# Mutating a nanobody against a phage protein

The target was a phage protein, or possibly one domain of it: MKKNYRTAYNQLKKLGVTVYEDDDGFRISGEDNYPEVWADYYCEFGGTVLDDFGVNHKINDILEKQGLFAEWENTGVLGVAEL

The binder began as this nanobody (VHH): QVQLQESGGGLVQAGGSLRLSCAASGGTSSIRMMAWFRQAPGKAREFAAGITVRFGFTDYEDSVKGRFTISRDNAKNTMYLQMNSLKPEDTAVYYCAAYAMYRDSYSGYYKPEYYWGKGTQVTVSS

Modelled complex:
């Protein structure tokens, strides 16, 4: 896993976001939303904490600082890719 | 700015097939998702199918699942909608949409920008 992915992974894990390491990077759970809502595909489009894609702005901030972004791979999992 | 051009609409008998295309140009690297929406006469515009750009996740409105297939050619920045087993209820103007995501320097939050094509008519006769 490249250094920028490792940095983002560690920061998300420290926040309490459920993350899964793989060979090329990591994935983010869209199903572990208690006590804080991190990612919700089905568009609770809740409040000010989620963006229009259902991803918490704290996640987006951490990823962007590393030149990364999140994108849904299915209704329960976000993949991570380089900008 | 992103520009979208649809093609492939037309008249088809029920049970037939059509393939819609949407070519994207102008700043396409910022696009995160593309979608087809449709608007039947006298009805609101509704989501039909969508595809994410990087990982290719697809999603469909229930009434088209199993009949419509969305796909994208990354090299051509072109999205397709294969429509099979067409029904008169599928008669609508079909719109290509692109969704881009930019960080807003004033709020610090991501701000979406939406781009729409002009639409292509699909008419399914009995």

The site on the target combined strand residues (Phe69 to Asn74, Gly79 to Glu82), helix residues (Asn60, Asp61, Glu64, Lys65) and loop residues (Tyr41, Asp51, Asp52, Phe53, Thr75, Leu83). Numbering runs sequentially along each chain and follows no antibody scheme.

Nothing was tested in a laboratory, so all structures and outcomes here are a model's predictions. Each step mutated the binding loops (CDRs) of the incumbent, the best design so far. The model could not place the starting nanobody on the target with confidence.

## Step 1: Thr52 to Glu and Tyr110 to Met

These mutations, in CDR2 and CDR3 respectively, ranked worse than the start. One exchanged a small hydroxyl side chain for a longer acid, the other an aromatic ring for a flexible thioether. Neither design had a reliable pose, so contacts could not explain the result.

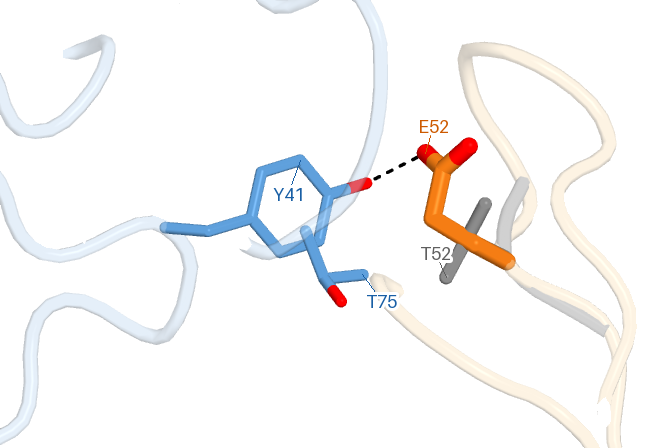
Thr52 to Glu near target Tyr41 and Thr75, with the old binder overlaid on the new pose, the old side chain gray, the new one orange and target residues blue. These views use one predicted model apiece and draw its polar contacts as dashes; some don't hold up in repeat predictions, and the text doesn't count them.

## Step 2: Phe55 to Met and Arg103 to Gln

With methionine in CDR2 and glutamine in CDR3, the nanobody came out behind in the prediction. Position 55 stayed hydrophobic but lost its ring, while position 103 stayed polar but lost its charge. The placement remained uncertain.

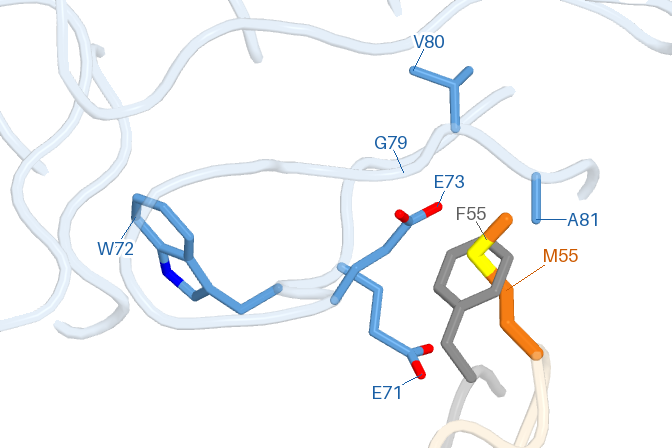
Phe55 to Met beside target Glu71, Glu73 and Val80.

## Step 3: Phe55 to Arg and Tyr109 to Asn

Replacing these CDR2 and CDR3 aromatics was expected to reduce affinity. Arginine can pair with acidic side chains, which this target has in abundance, but no dependable interface emerged.

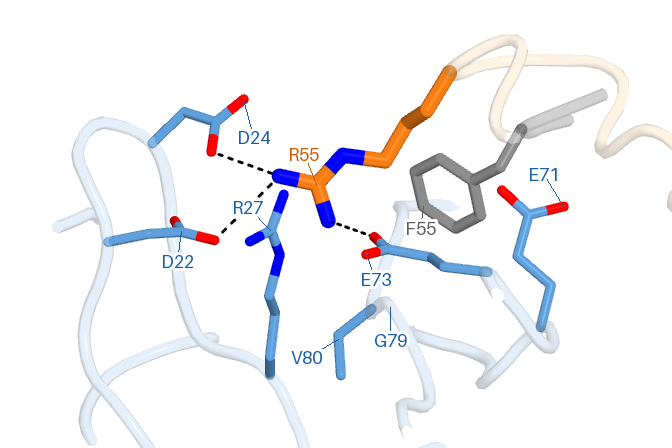
Phe55 to Arg with target Asp22, Asp24, Glu71 and Glu73.

## Step 4: Phe57 to Arg and Lys111 to Arg

The two arginines ranked below the incumbent. The CDR3 mutation at 111 conserved a positive charge, whereas the CDR2 mutation at 57 turned a hydrophobic ring into a cation. Without a trustworthy pose, the cause stayed open.

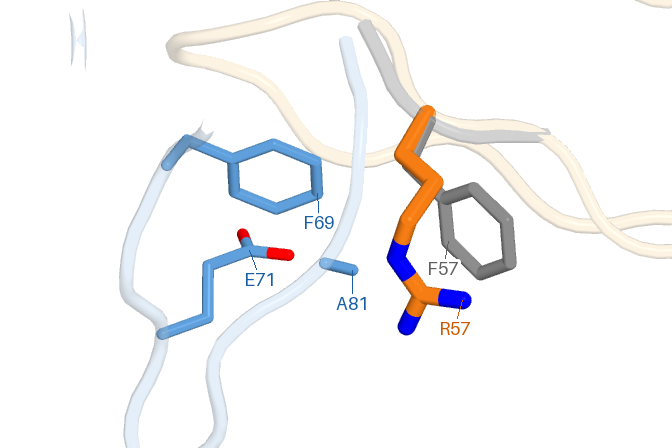
Phe57 to Arg near target Phe69, Glu71 and Ala81, with the old binder overlaid on the new pose.

## Step 5: Phe55 to Arg and Met101 to Ala

Arginine at CDR2 position 55, now paired with alanine in CDR3, again fell behind in the prediction. Alanine removed most of methionine's hydrophobic surface, and the nanobody still found no clear position.

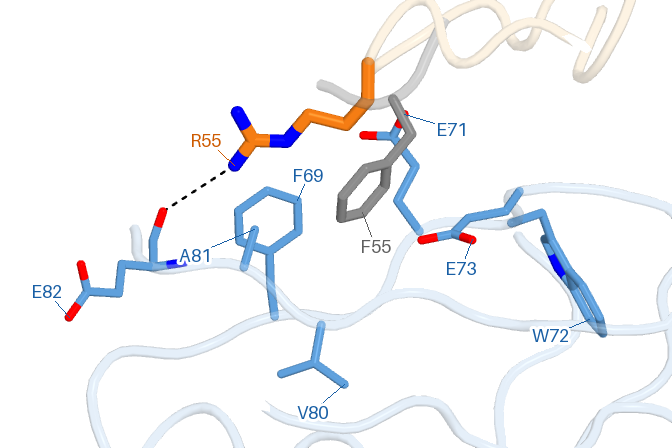
Phe55 to Arg among target Phe69, Glu71, Glu73 and Glu82.

## Step 6: Phe57 to Asn and Tyr114 to Ala

The model ranked this pair worse than the start. A CDR2 ring became a small amide and a CDR3 ring became a methyl group. Less surface to bury was a possible reason, though no reliable contacts supported it.

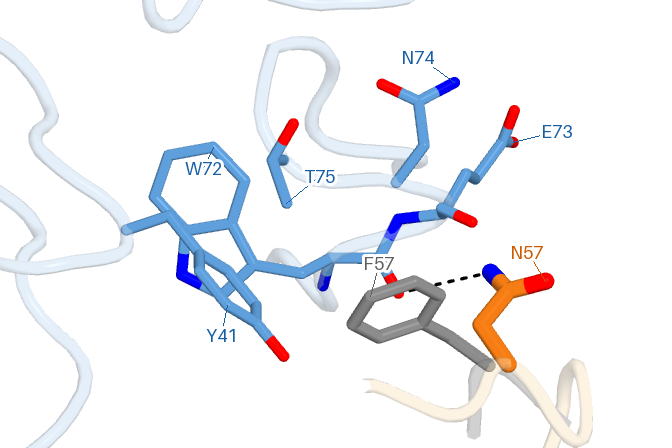
Phe57 to Asn beside target Tyr41, Trp72 and Asn74.

## Step 7: Gly56 to Asn and Phe57 to Thr

Lower affinity was predicted for these neighbouring CDR2 mutations. Asparagine allows less backbone freedom than glycine, and threonine is smaller and more polar than phenylalanine. Their effects could not be separated, and the pose stayed unresolved.

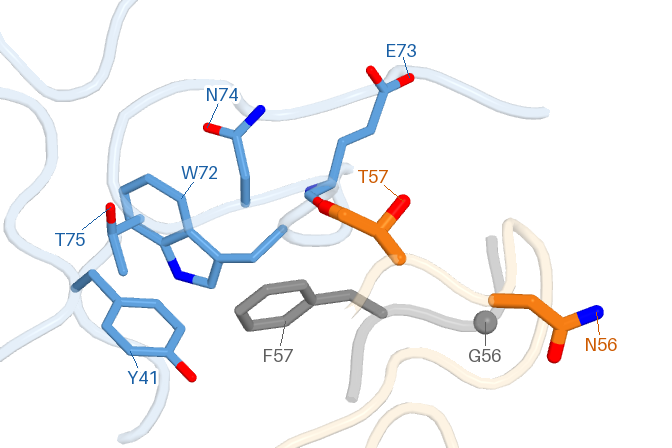
Gly56 to Asn and Phe57 to Thr near target Tyr41, Trp72 and Thr75.

## Step 8: Phe57 to Ile and Arg103 to His

Isoleucine in CDR2 with histidine in CDR3 ranked worse. Isoleucine kept position 57 hydrophobic but made it branched instead of flat, while histidine is usually uncharged at neutral pH. No convincing interface was available to interpret.

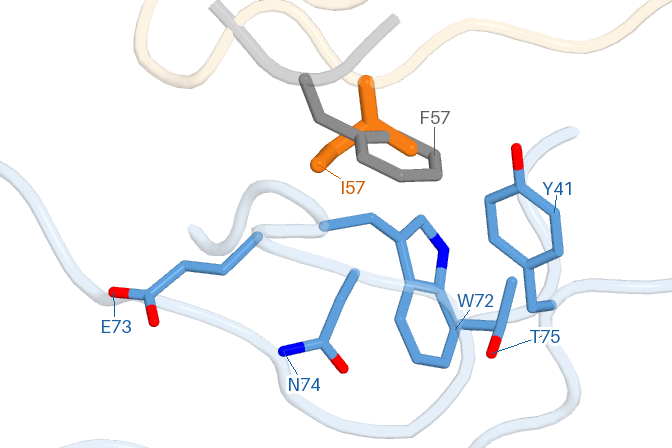
Phe57 to Ile beside target Tyr41, Trp72 and Glu73.

## Step 9: Arg32 to Ile and Tyr99 to Asn

This combination trailed the incumbent in the prediction. CDR1 traded a positive charge for a hydrophobic group, and CDR3 traded a ring for a short amide. The binding geometry was too uncertain to say why that mattered.

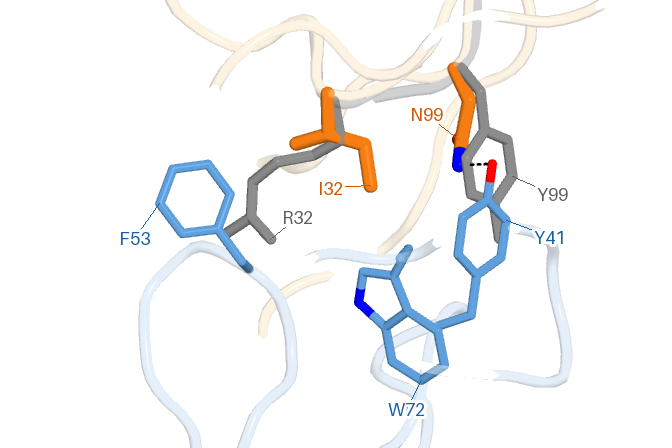
Arg32 to Ile and Tyr99 to Asn near target Tyr41, Phe53 and Trp72, with the old binder overlaid on the new pose.

## Step 10: Thr52 to Ser and Tyr114 to Asn

Shrinking these CDR2 and CDR3 side chains was expected to reduce affinity, again without a settled pose. Serine kept threonine's hydroxyl, while asparagine gave up tyrosine's aromatic surface. The starting nanobody remained the incumbent.

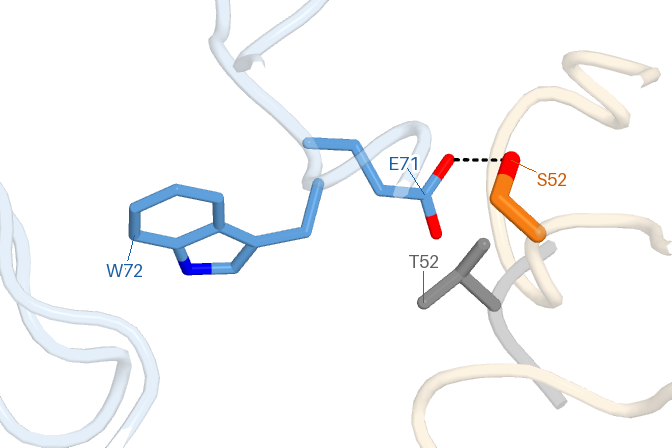
Thr52 to Ser beside target Glu71 and Trp72.

## Step 11: Gly56 to Arg and Met101 to Arg

With arginines at these CDR2 and CDR3 positions, the design came out ahead in the prediction, and both were carried forward. The previously unplaced nanobody now had a defined pose, in which its Arg101 formed a salt bridge with target Glu64. Binder Arg56 made no consistent contact with the target.

A long cationic side chain can reach and pair with an acid on a helix, an interaction unavailable to methionine or alanine. Arg101 was therefore a plausible source of the gain, but this step did not isolate it, and Arg56 might have influenced loop shape or overall charge.

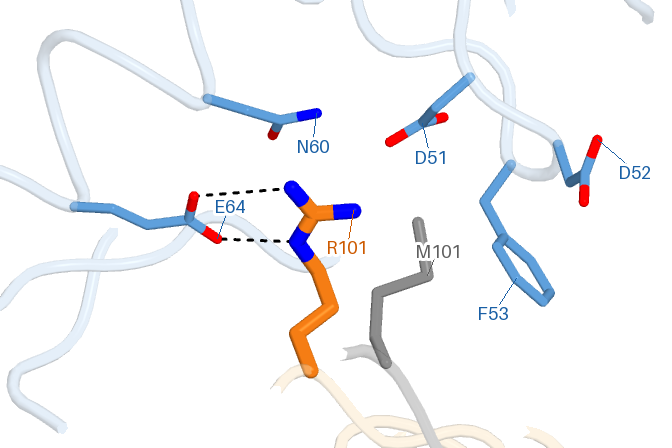
Met101 to Arg among target Asp51, Asp52, Asn60 and Glu64.

## Step 12: Phe55 to Arg and Phe57 to Arg

Adding these CDR2 arginines ranked far worse than the new incumbent. Binder Phe55 had rested against target Glu71, Glu73, Gly79, Val80 and Ala81, with a backbone hydrogen bond to Glu71. Binder Phe57 had nestled against target Tyr41, Trp72, Glu73 and Asn74. After mutation, the model lost confidence in the placement.

Despite its glutamates, this surface seemed to prefer flat rings to opposite charges. The carbon portion of a glutamate can itself serve as a packing surface.

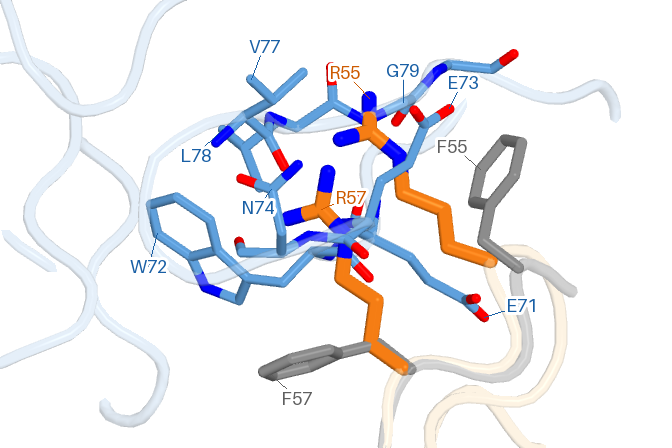
Phe55 to Arg and Phe57 to Arg, overlaid on the earlier pose near target Glu71, Trp72 and Glu73.

## Step 13: Val53 to Tyr and Phe57 to Arg

A large drop in affinity was predicted for this CDR2 pair. Binder Val53 had only grazed target Glu71, whereas Phe57 had lain against the patch around target Tyr41 and Trp72. The variant had no reliable pose. Losing that ring was a likely cost, although the bulky tyrosine might also have crowded the loop.

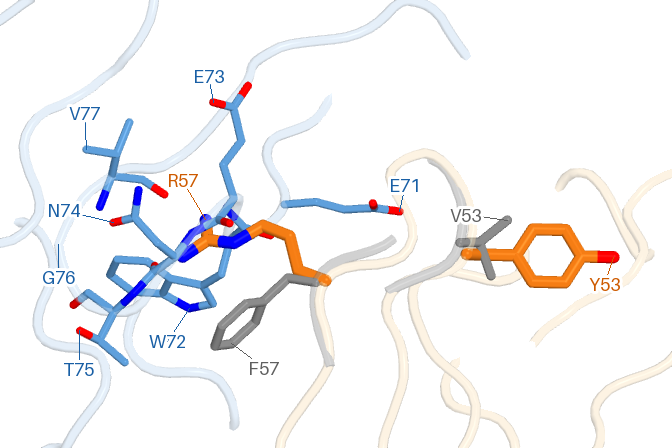
Val53 to Tyr and Phe57 to Arg, overlaid on the earlier pose near target Glu71, Trp72 and Thr75.

## Step 14: Val53 to Asn and Arg101 to Pro

Asparagine in CDR2 with proline in CDR3 came out far behind in the prediction. The pose became uncertain, and proline could not reproduce the salt bridge from binder Arg101 to target Glu64. Proline's restricted backbone, or the new polarity at binder position 53, may have added to the loss.

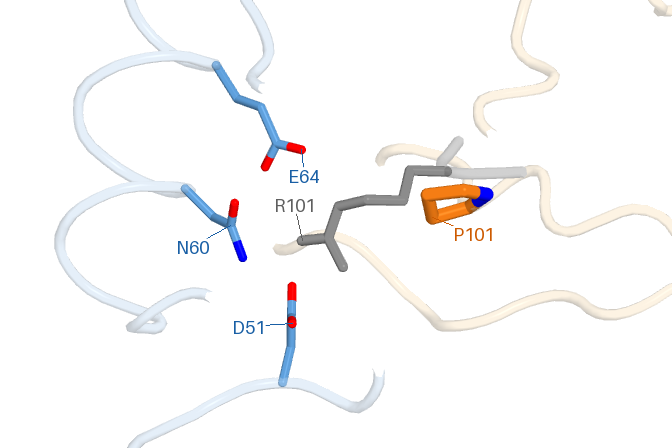
Arg101 to Pro, overlaid on the earlier pose near target Asp51, Asn60 and Glu64.

## Step 15: Phe55 to Tyr and Arg101 to Asn

These CDR2 and CDR3 mutations ranked much worse, leaving the step 11 design as incumbent. Asparagine is short and neutral, so it could not replace the salt bridge to target Glu64. Tyrosine kept the ring that had covered target Gly79 and Val80, but added a hydroxyl that might have been awkward to bury. With no dependable new pose, neither could be singled out.

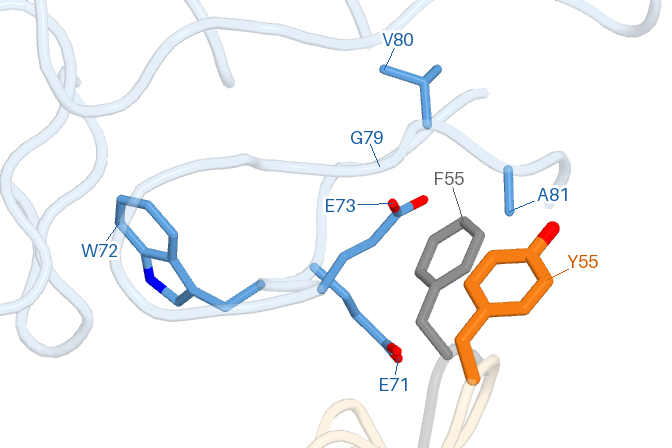
Phe55 to Tyr, overlaid on the earlier pose near target Glu71, Gly79 and Val80.

## Step 16: Val53 to Ala and Pro112 to Gly

Alanine in CDR2 with glycine in CDR3 was expected to enhance affinity greatly, and both were kept. Where binder Val53 had brushed target Glu71, Ala53 made a backbone hydrogen bond to it. Neither proline nor glycine at 112 held a lasting target contact.

The interface also shifted elsewhere. Binder Arg32 gained packing against target Phe53, binder Phe57 reached target Thr75, and binder Tyr99 formed a hydrogen bond with target Asp51. In exchange, binder Phe55 left target Ala81, and binder Tyr114 lost its hydrogen bond to target Asp52 and its contact with target Phe53.

The smaller alanine may have let the CDR2 backbone approach more closely, while glycine may have let CDR3 relax. The gain could only be credited to the pair.

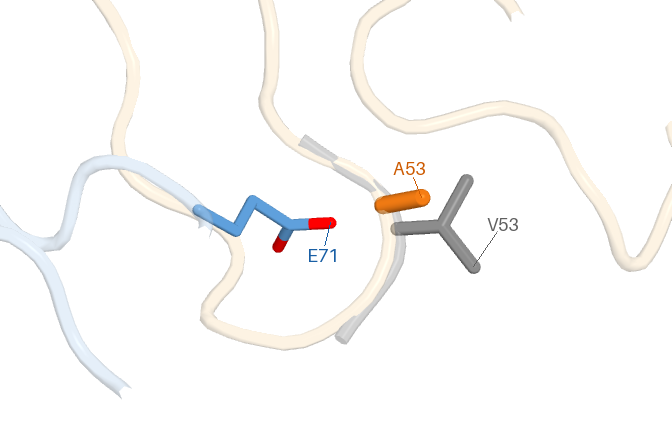
Val53 to Ala beside target Glu71.

## What this target wants from a binder

The best design came from step 16 and ranked far better than the start. It carried Val53 to Ala, Gly56 to Arg, Met101 to Arg and Pro112 to Gly.

Its sequence was: QVQLQESGGGLVQAGGSLRLSCAASGGTSSIRMMAWFRQAPGKAREFAAGITARFRFTDYEDSVKGRFTISRDNAKNTMYLQMNSLKPEDTAVYYCAAYARYRDSYSGYYKGEYYWGKGTQVTVSS

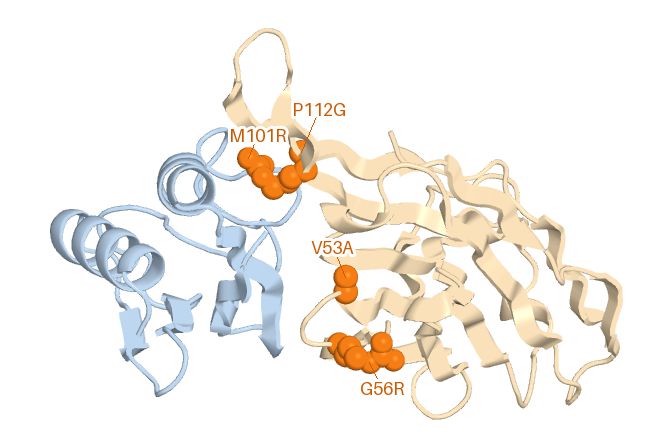
The whole final complex, with the target pale blue, the binder pale orange and side chains that differ from the start as orange spheres.

Along the target's strands, the predictions favored a close-fitting, aromatic CDR2. The backbones of binder Ala53, Arg54 and Phe55 hydrogen-bonded to target Glu71, while binder Thr52 bonded to the backbone of target Trp72 and binder Asp59 to target Tyr41. The preferred loop had a small side chain at 53 and phenylalanines at 55 and 57.

In CDR3, the predictions favored a long positive side chain at 101, where arginine finally bridged target Asp51 and Glu64. Tyrosines supplied the surrounding packing: binder Tyr99 and Tyr114 against target Asp52, Tyr109 against target Asp61, and Tyr110 against target Glu64 and Leu83. From CDR1, Arg32 and Met33 covered target Phe53.

The predictions disfavored every variant that replaced binder Thr52, Phe55, Phe57, Arg101 or one of those tyrosines, although mutations always came in pairs and individual costs remained inferences. Above all, they argued against trading CDR2's rings for arginines merely because the target was acidic. They favored positive charge where it could form a specific salt bridge, with the aromatic packing left intact.